Scientist: A glutamate on one of the target's helices pairs with arginines from both antibody chains. It belongs to a nuclease from Bacillota, possibly just one domain, with this sequence: MIENDVEKYLVERIAKIGGLAWKLTSPGISGVPDRIVIYHGKLYFIEVKRPGSKMRKLQEYRRKELGRQGFEVICLDSKKRVDIFIDEMKRGDGK

The starting antibody Fv is: VH: EVQLVESGGGLIQPGGSLRLSCVVSGFTINIYSISWIRQAPGKGLEWVSVITDEGKTKYADSVKGRFTISRDSSQNTLYLQMNSLRAEDTAVYYCARRQLSLDAWGQGTLVTVSS VL: DIQMTQSPSPLSASVGDRVTITCQASQDIDLYLNWYQQKPGKAPKLLIHDVNYLRAGVPSRFSGSGSGTDFTFTISSLQPEDIATYYCQQRYKSPVTFGGGTKVEIK

Here is the predicted structure of the unmutated complex.
């Protein structure tokens, strides 16, 4: 319930700034991040964590795979963390 | 596999100039902010400069007016032009990519400023 | 500029010990704090971003906590490979600044 609430908040906040927050799925590959966020030519992989999930170990494996390809998966477990992510994304480093 | 490789360090006299290069692979250089971070021998980490994805540049006060960060997207390379070098600029210079945090670093290149 | 103060420095501990490093910011930086590990002769390595999110592949014995001005980095059971200098870093405000580092040694 809390994770769905945070994910919904993320989607709403991204939409308000004109970005895309699409559900990410990959048939035949489990544990991919929950969302892909696209904003002003930048792409982010987003994970909304659930404490104690068995899927968490598989998600960690996928995070390592994406890391080797140059992408850090961003874990957002609260509305506060979503706000921090939005703020950083809008600032564009060093604004 | 993300890689950053610095080069161009060496021994230089005070007042001299040096240009550092950072060749990146596994990503396109103008997609992310890339910073120069330095570490004097036996000391901590000090941020030096950044060029943002939009091309905006910022500098530490200690290097403003003497150092210039730039990039060449066709060569996937970041540069740091260092002029009017001082002994306190002696350090290992790292380039580091920022996705949200400094998540990929090069191995560094040593600049020694000494008579 | 935001000053970041780390303690203790240096730190000596035995294998298996719980190690705690603190980091204080000169102003409220919310949750915008990272932790890096640097082994001798190597580049720094991001371990923990934004207080408590372990980077993929970082052992679970590492953890972080705090908010505002006071932050803590913990190694629950020190291992020989954890000998390194650890740095906190704020990313709340430009210029980003680092703590002075905490060198962790085995006694």
């Amino acid at each position: 319930m809390i994770e769905n609430d945070v994910e919904k908040y993320l989607v709403e906040r991204i939409a308000k700034i004109g970005g895309l927050a699409w559900k990410l799925t990959s048939p035949g590959i489990s544990g991919v991040p929950d969302r892909i966020v696209i904003y002003h030519g930048k792409l982010y992989f987003i994970e909304v964590k659930r404490p104690g999930s068995k899927m968490r170990k598989l998600q960690e494996y996928r995070r390592k795979e994406l890391g080797r390809q140059g992408f850090e998966v961003i874990c957002l477990d609260s509305k506060k963390r979503v706000d921090i992510f939005i703020d950083e994304m809008k600032r564009g480093d060093g604004k | 596999e993300v890689q950053l490789v610095e080069s161009g360090g060496g021994l230089i006299q005070p007042g001299g100039s040096l240009r550092l290069s950072c060749v990146v692979s596994g990503f396109t250089i103008n997609i992310y902010s890339i910073s120069w971070i330095r570490q004097a021998p036996g000391k901590g980490l000090e941020w030096v400069s950044v060029i943002t994805d939009e091309g905006k540049t910022k500098y530490a006060d200690s290097v403003k007016g003497r150092f210039t960060i730039s990039r060449d997207s066709s060569q996937n390379t970041l540069y740091l032009q260092m002029n009017s070098l001082r002994a306190e600029d002696t350090a290992v210079y790292y380039c580091a990519r920022r996705q949200l945090s400094l998540d990929a670093w090069g191995q560094g290149t040593l600049v020694t400023v000494s008579s | 500029d935001i000053q970041m103060t780390q303690s203790p420095s240096p730190l000596s501990a035995s294998v298996g010990d719980r190690v705690t490093i603190t980091c204080q910011a000169s102003q409220d930086i919310d949750l915008y704090l990272n932790w890096y590990q640097q082994k001798p002769g190597k580049a720094p390595k991001l371990l923990i971003h934004d207080v408590n999110y372990l980077r993929a592949g970082v052992p679970s014995r590492f953890s972080g906590s705090g908010s505002g001005t006071d932050f803590t980095f913990t190694i629950s059971s020190l291992q020989p490979e954890d000998i390194a200098t650890y740095y906190c870093q704020q990313r709340y405000k430009s210029p980003v600044t680092f703590g002075g580092g905490t060198k962790v040694e085995i006694k």

Colleague: That is Glu88. Numbering runs sequentially along each chain, with H: and L: marking heavy and light chain residues and target residues left unprefixed. Every structure and outcome here reflects a computed picture of the interface rather than a measurement.

Scientist: What comes of changing H:Gly26 to Tyr, L:Asp30 to Leu and L:Arg55 to Pro?

Colleague: That trial comes out behind the start in the prediction. H:Gly26 has no consistent contact, but L:Asp30 forms a salt bridge with Lys80, and L:Arg55 with Glu72. Uncharged replacements cannot keep those bridges, which may be why the variant has no reliable placement.

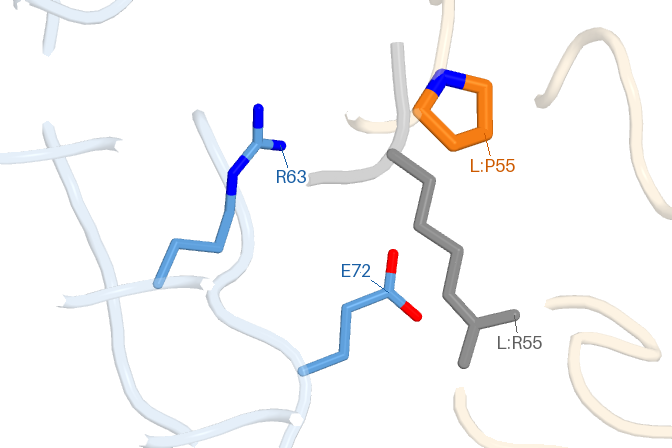
L:Arg55 to Pro, with the old side chain gray, the new one orange, and target residues Arg63 and Glu72 blue. Dashes in these pictures mark polar contacts in a single prediction; only those that persist from model to model count as bonds in the text.

Scientist: And L:Leu31 to Arg with L:Ala56 to Val?

Colleague: The pair is expected to reduce affinity. L:Leu31 rests against Lys80, Arg81 and Ile84, and L:Ala56 against Arg63 and Lys64. The new arrangement is uncertain, but Lys80 and Arg81 could repel an incoming arginine.

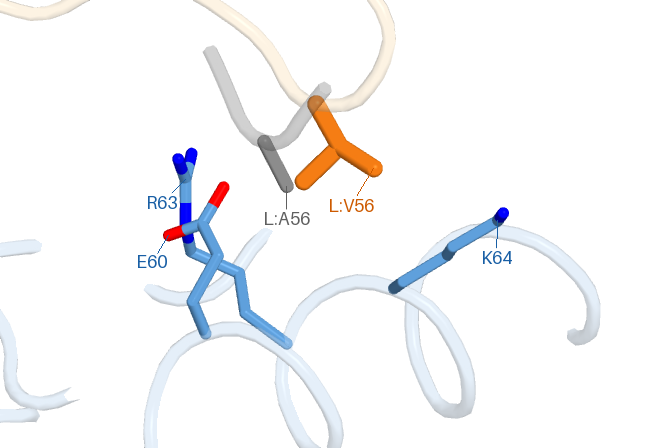
L:Ala56 to Val near Glu60, Arg63 and Lys64.

Scientist: What about H:Arg98 to Tyr and L:Asp30 to Trp?

Colleague: The variant is inferior by the score. Aromatic rings cannot reproduce the salt bridges from H:Arg98 to Glu88 and Asp93, or from L:Asp30 to Lys80. That loss is a plausible cause, though no dependable structure emerges.

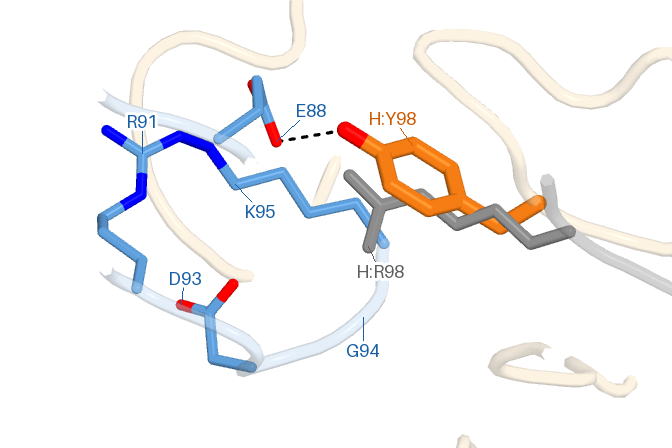
H:Arg98 to Tyr near Glu88, Arg91 and Asp93.

Scientist: How do H:Gln99 to Asp and L:Arg91 to Lys fare?

Colleague: They come out ahead in the prediction and enter the baseline, the best design so far. H:Gln99 hydrogen bonds to the backbone of Glu72, whereas aspartate reaches that of Asp93, despite their like charges. L:Lys91 keeps the Glu88 salt bridge, packs against that residue and adds a backbone hydrogen bond with target Arg91. H:Arg98 loses its own Glu88 bridge, and neither substitution can be credited alone.

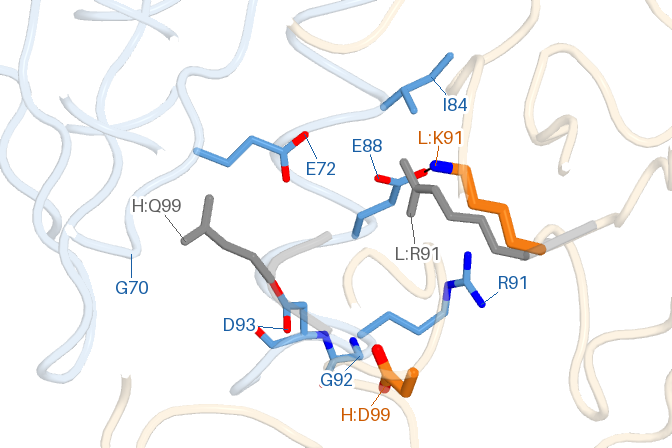
L:Arg91 to Lys and H:Gln99 to Asp among Glu72, Glu88, Arg91 and Asp93.

Scientist: From there, what of L:Leu54 to Tyr, L:Lys91 to Asn and L:Tyr92 to Met?

Colleague: They are expected to reduce affinity greatly. L:Leu54 has a backbone hydrogen bond with Arg63, and L:Tyr92 only grazes target Arg91. The new contacts are unresolved, but asparagine lacks the charge to pair with Glu88, a likely cost.

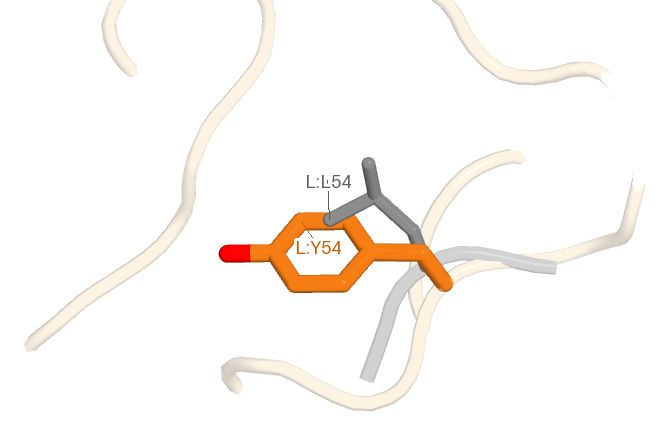
L:Leu54 to Tyr, with the variant overlaid on the earlier pose.

Scientist: And L:Leu54 to Phe with L:Lys91 to Arg?

Colleague: That falls far behind in the prediction, with no settled binding mode. Arginine at L:91 pairs with Glu88 in the start, so charge alone cannot explain it. Lysine may fit this baseline better, or phenylalanine may disturb the backbone bond to Arg63.

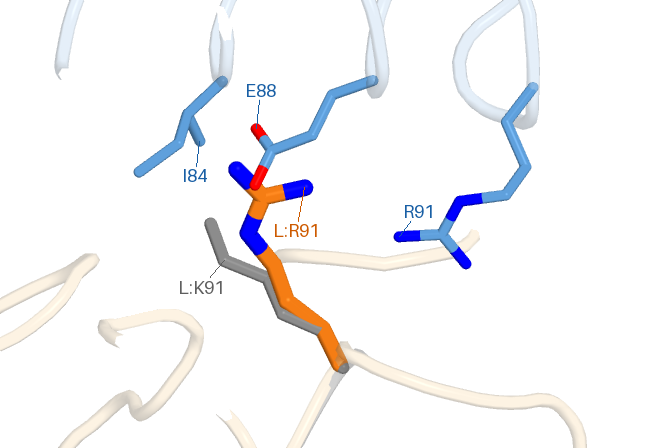
L:Lys91 to Arg overlaid on the earlier pose, near Ile84, Glu88 and Arg91.

Scientist: What happens with H:Arg97 to His, L:Asn52 to Trp and L:Tyr53 to Met?

Colleague: The result is far inferior by the score and cannot be placed reliably. H:Arg97 only brushes Gly70, but L:Asn52 hydrogen bonds to Arg81, and L:Tyr53 to Asp77 and Arg81. Disrupting that polar network while adding tryptophan's bulk may be responsible.

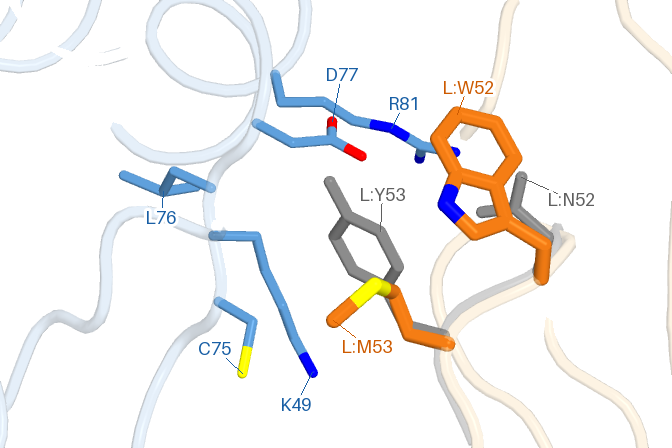
L:Tyr53 to Met and L:Asn52 to Trp overlaid on the earlier pose, near Cys75, Asp77 and Arg81.

Scientist: How about L:Leu31 to Trp, L:Leu54 to Ile and L:Ala56 to Trp?

Colleague: A large reduction in affinity is expected. L:Leu31 lies against the helix bearing Ile84, while L:Leu54 and L:Ala56 meet Arg63. The tryptophans might crowd both patches, though their positions are uncertain.

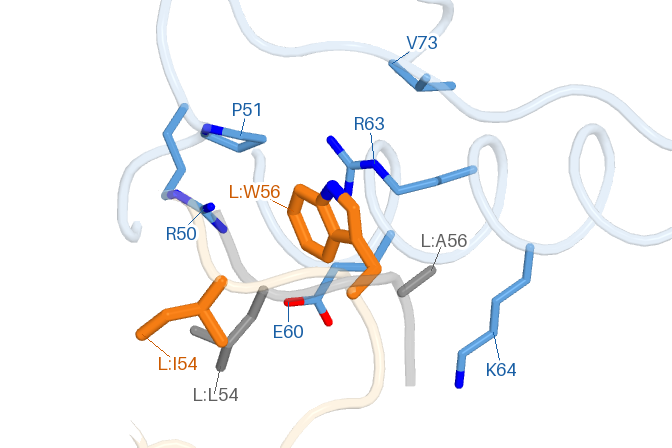
L:Ala56 to Trp and L:Leu54 to Ile near Glu60, Arg63 and Lys64.

Scientist: Suppose H:Arg97, L:Leu31 and L:Tyr32 all change to Ser?

Colleague: The prediction puts that far behind, without a clear pose. Both light chain residues pack against Ile84, and L:Tyr32 also hydrogen bonds to Asp87. Serine is probably too short to do either job.

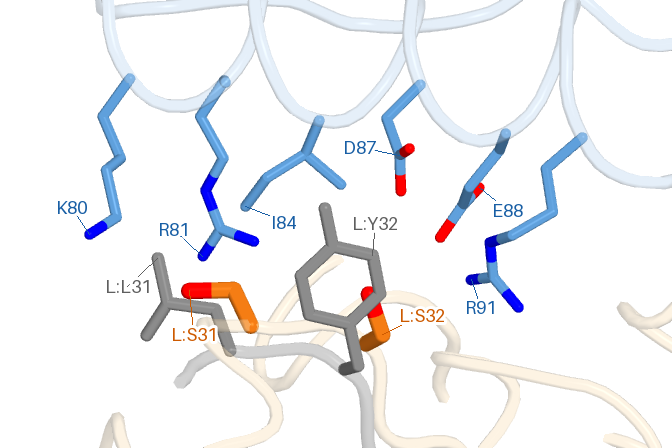
L:Tyr32 to Ser and L:Leu31 to Ser overlaid on the earlier pose, near Arg81, Ile84 and Asp87.

Scientist: And H:Leu100 to Ser with L:Leu54 to Gln?

Colleague: By the score, it is far inferior. In the baseline, H:Leu100 packs against Glu88 and L:Leu54 makes its backbone bond with Arg63. Polar replacements may weaken packing or alter the loops, but there is no trustworthy structure to check.

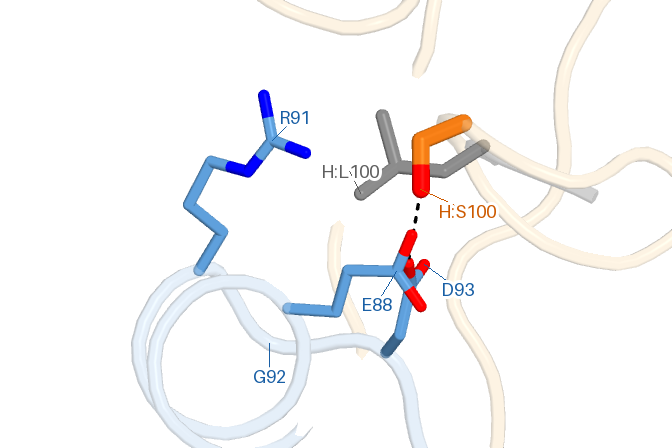
H:Leu100 to Ser near Glu88, Arg91 and Asp93.

Scientist: What do H:Leu100 to Asp and L:Val51 to Gly do?

Colleague: They are expected to reduce affinity sharply, and the complex is poorly defined. Aspartate would bring negative charge beside Glu88. L:Val51 hardly meets Arg81, but glycine could loosen its loop.

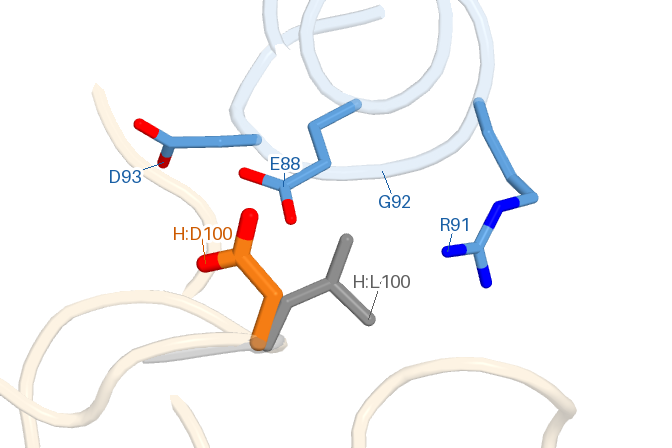
H:Leu100 to Asp overlaid on the earlier pose, near Glu88, Arg91 and Asp93.

Scientist: What about H:Lys58 to Asp, H:Asp99 to Leu and L:Asp30 to Glu?

Colleague: Together they are expected to enhance affinity, and all join the baseline. H:Asp58 forms a salt bridge with Lys95, where the old lysine has no steady partner. H:Leu99 leaves the like-charged Asp93 to rest against Tyr44 and Glu72, while H:Ser33, H:Trp47 and H:Val50 gain packing along Gly94 and Lys95. These gains seem to outweigh the Lys80 bridge lost at L:30.

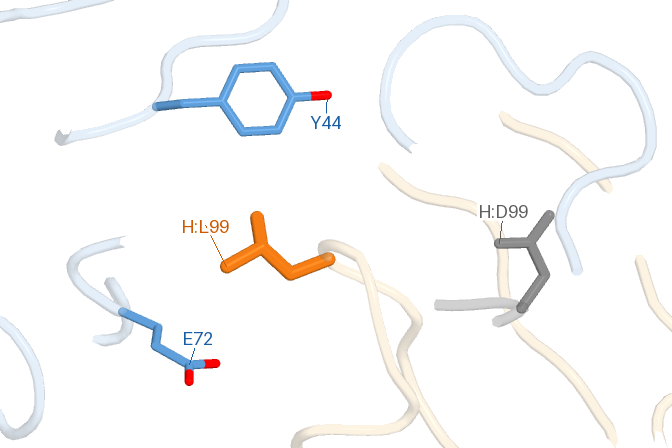
H:Asp99 to Leu near Tyr44 and Glu72, with the old binder overlaid on the new pose.

Scientist: Then H:Leu99 to Lys and L:Tyr53 to Leu?

Colleague: This variant is superior by the score and becomes the baseline. The substituted residues' contacts do not explain why: H:Lys99 gives up Tyr44 and Glu72 and merely grazes Gly70, while L:Leu53 loses tyrosine's hydrogen bonds. Adjustments elsewhere may compensate, as H:Tyr32 now packs against Lys42 and L:Ala56 gains a backbone hydrogen bond with Glu72.

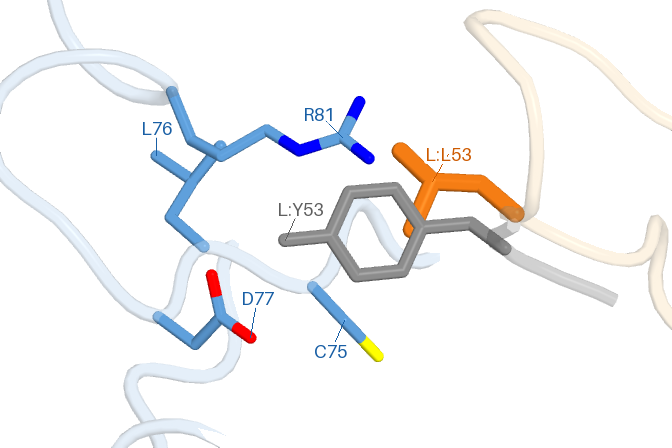
L:Tyr53 to Leu near Cys75, Asp77 and Arg81.

Scientist: How do H:Thr52 to Arg, H:Leu100 to Ile and L:Tyr92 to Gly compare?

Colleague: They come out about level in the prediction, so the baseline stays. H:Leu100 by now nestles among Tyr44, Ile74, Phe85, Glu88 and Met89, whereas isoleucine meets Glu72 and Ile74 in a shifted pose. H:52 loses Asp93 and L:92 its backbone bond with target Arg91, perhaps offset by H:Ile31 reaching Gly41 and Lys42.

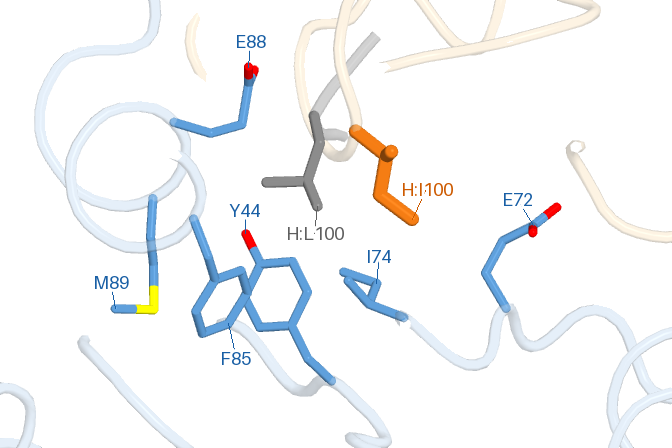
H:Leu100 to Ile among Tyr44, Glu72, Ile74 and Phe85.

Scientist: And H:Asp53 to Glu, L:Leu31 to Trp and L:Tyr32 to His?

Colleague: That lands far behind in the prediction, with no convincing placement. Glutamate retains the charge that pairs H:Asp53 with Lys42, but is longer. The light chain substitutions may spoil the fit against Ile84 and the hydrogen bond to Asp87.

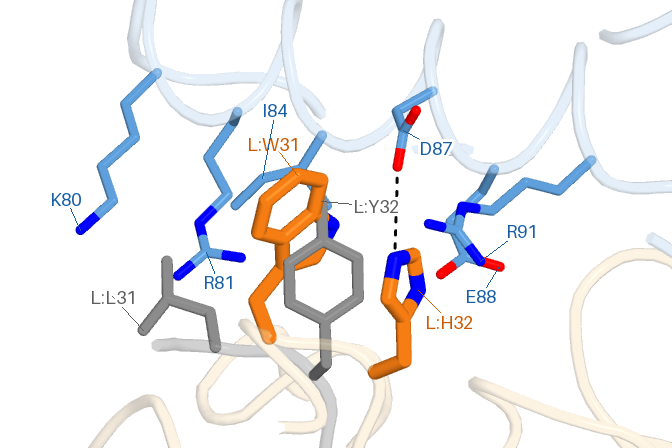
L:Tyr32 to His and L:Leu31 to Trp near Arg81, Ile84 and Asp87.

Scientist: Which design stands highest overall?

Colleague: The one carrying H:Lys58 to Asp, H:Gln99 to Lys, L:Asp30 to Glu, L:Tyr53 to Leu and L:Arg91 to Lys. It is far superior to the start by the score, with a confidently modelled interface in which L:Glu30 does bridge to Lys80. Its sequence is: VH: EVQLVESGGGLIQPGGSLRLSCVVSGFTINIYSISWIRQAPGKGLEWVSVITDEGKTDYADSVKGRFTISRDSSQNTLYLQMNSLRAEDTAVYYCARRKLSLDAWGQGTLVTVSS VL: DIQMTQSPSPLSASVGDRVTITCQASQDIELYLNWYQQKPGKAPKLLIHDVNLLRAGVPSRFSGSGSGTDFTFTISSLQPEDIATYYCQQKYKSPVTFGGGTKVEIK

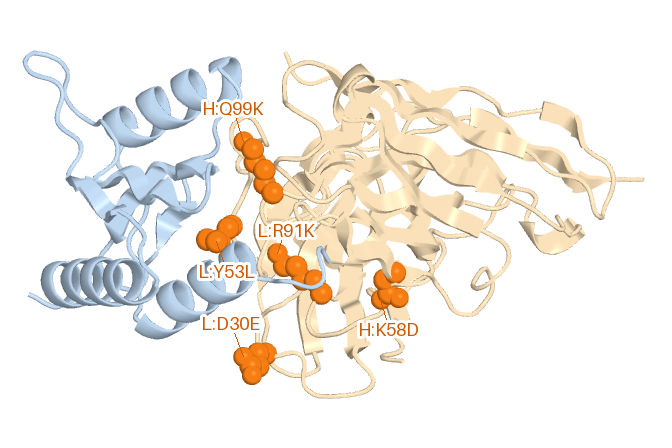
The whole final complex, with the target pale blue, the binder pale orange, and side chains that differ from the start as orange spheres.

Scientist: So what does this target want from a binder?

Colleague: The predictions favor nonpolar packing surrounded by complementary charges, though grouped substitutions leave each position's role an inference. The packing comes from an aliphatic side chain at H:100 near Ile74, and from L:Leu31 and L:Tyr32 over Ile84. Positive side chains suit L:91 facing Glu88 and L:55 facing Glu72, while acidic ones suit H:58, H:53 and L:30, facing Lys95, Lys42 and Lys80 respectively. H:Arg98 and L:Asn52 supply hydrogen bonds, whereas H:99 accepts varied chemistry and L:53 need not be tyrosine. The predictions disfavor combinations that put a small polar residue at H:100, place tryptophan, arginine or serine at L:31, replace L:Leu54, or strip the charge from a salt bridge.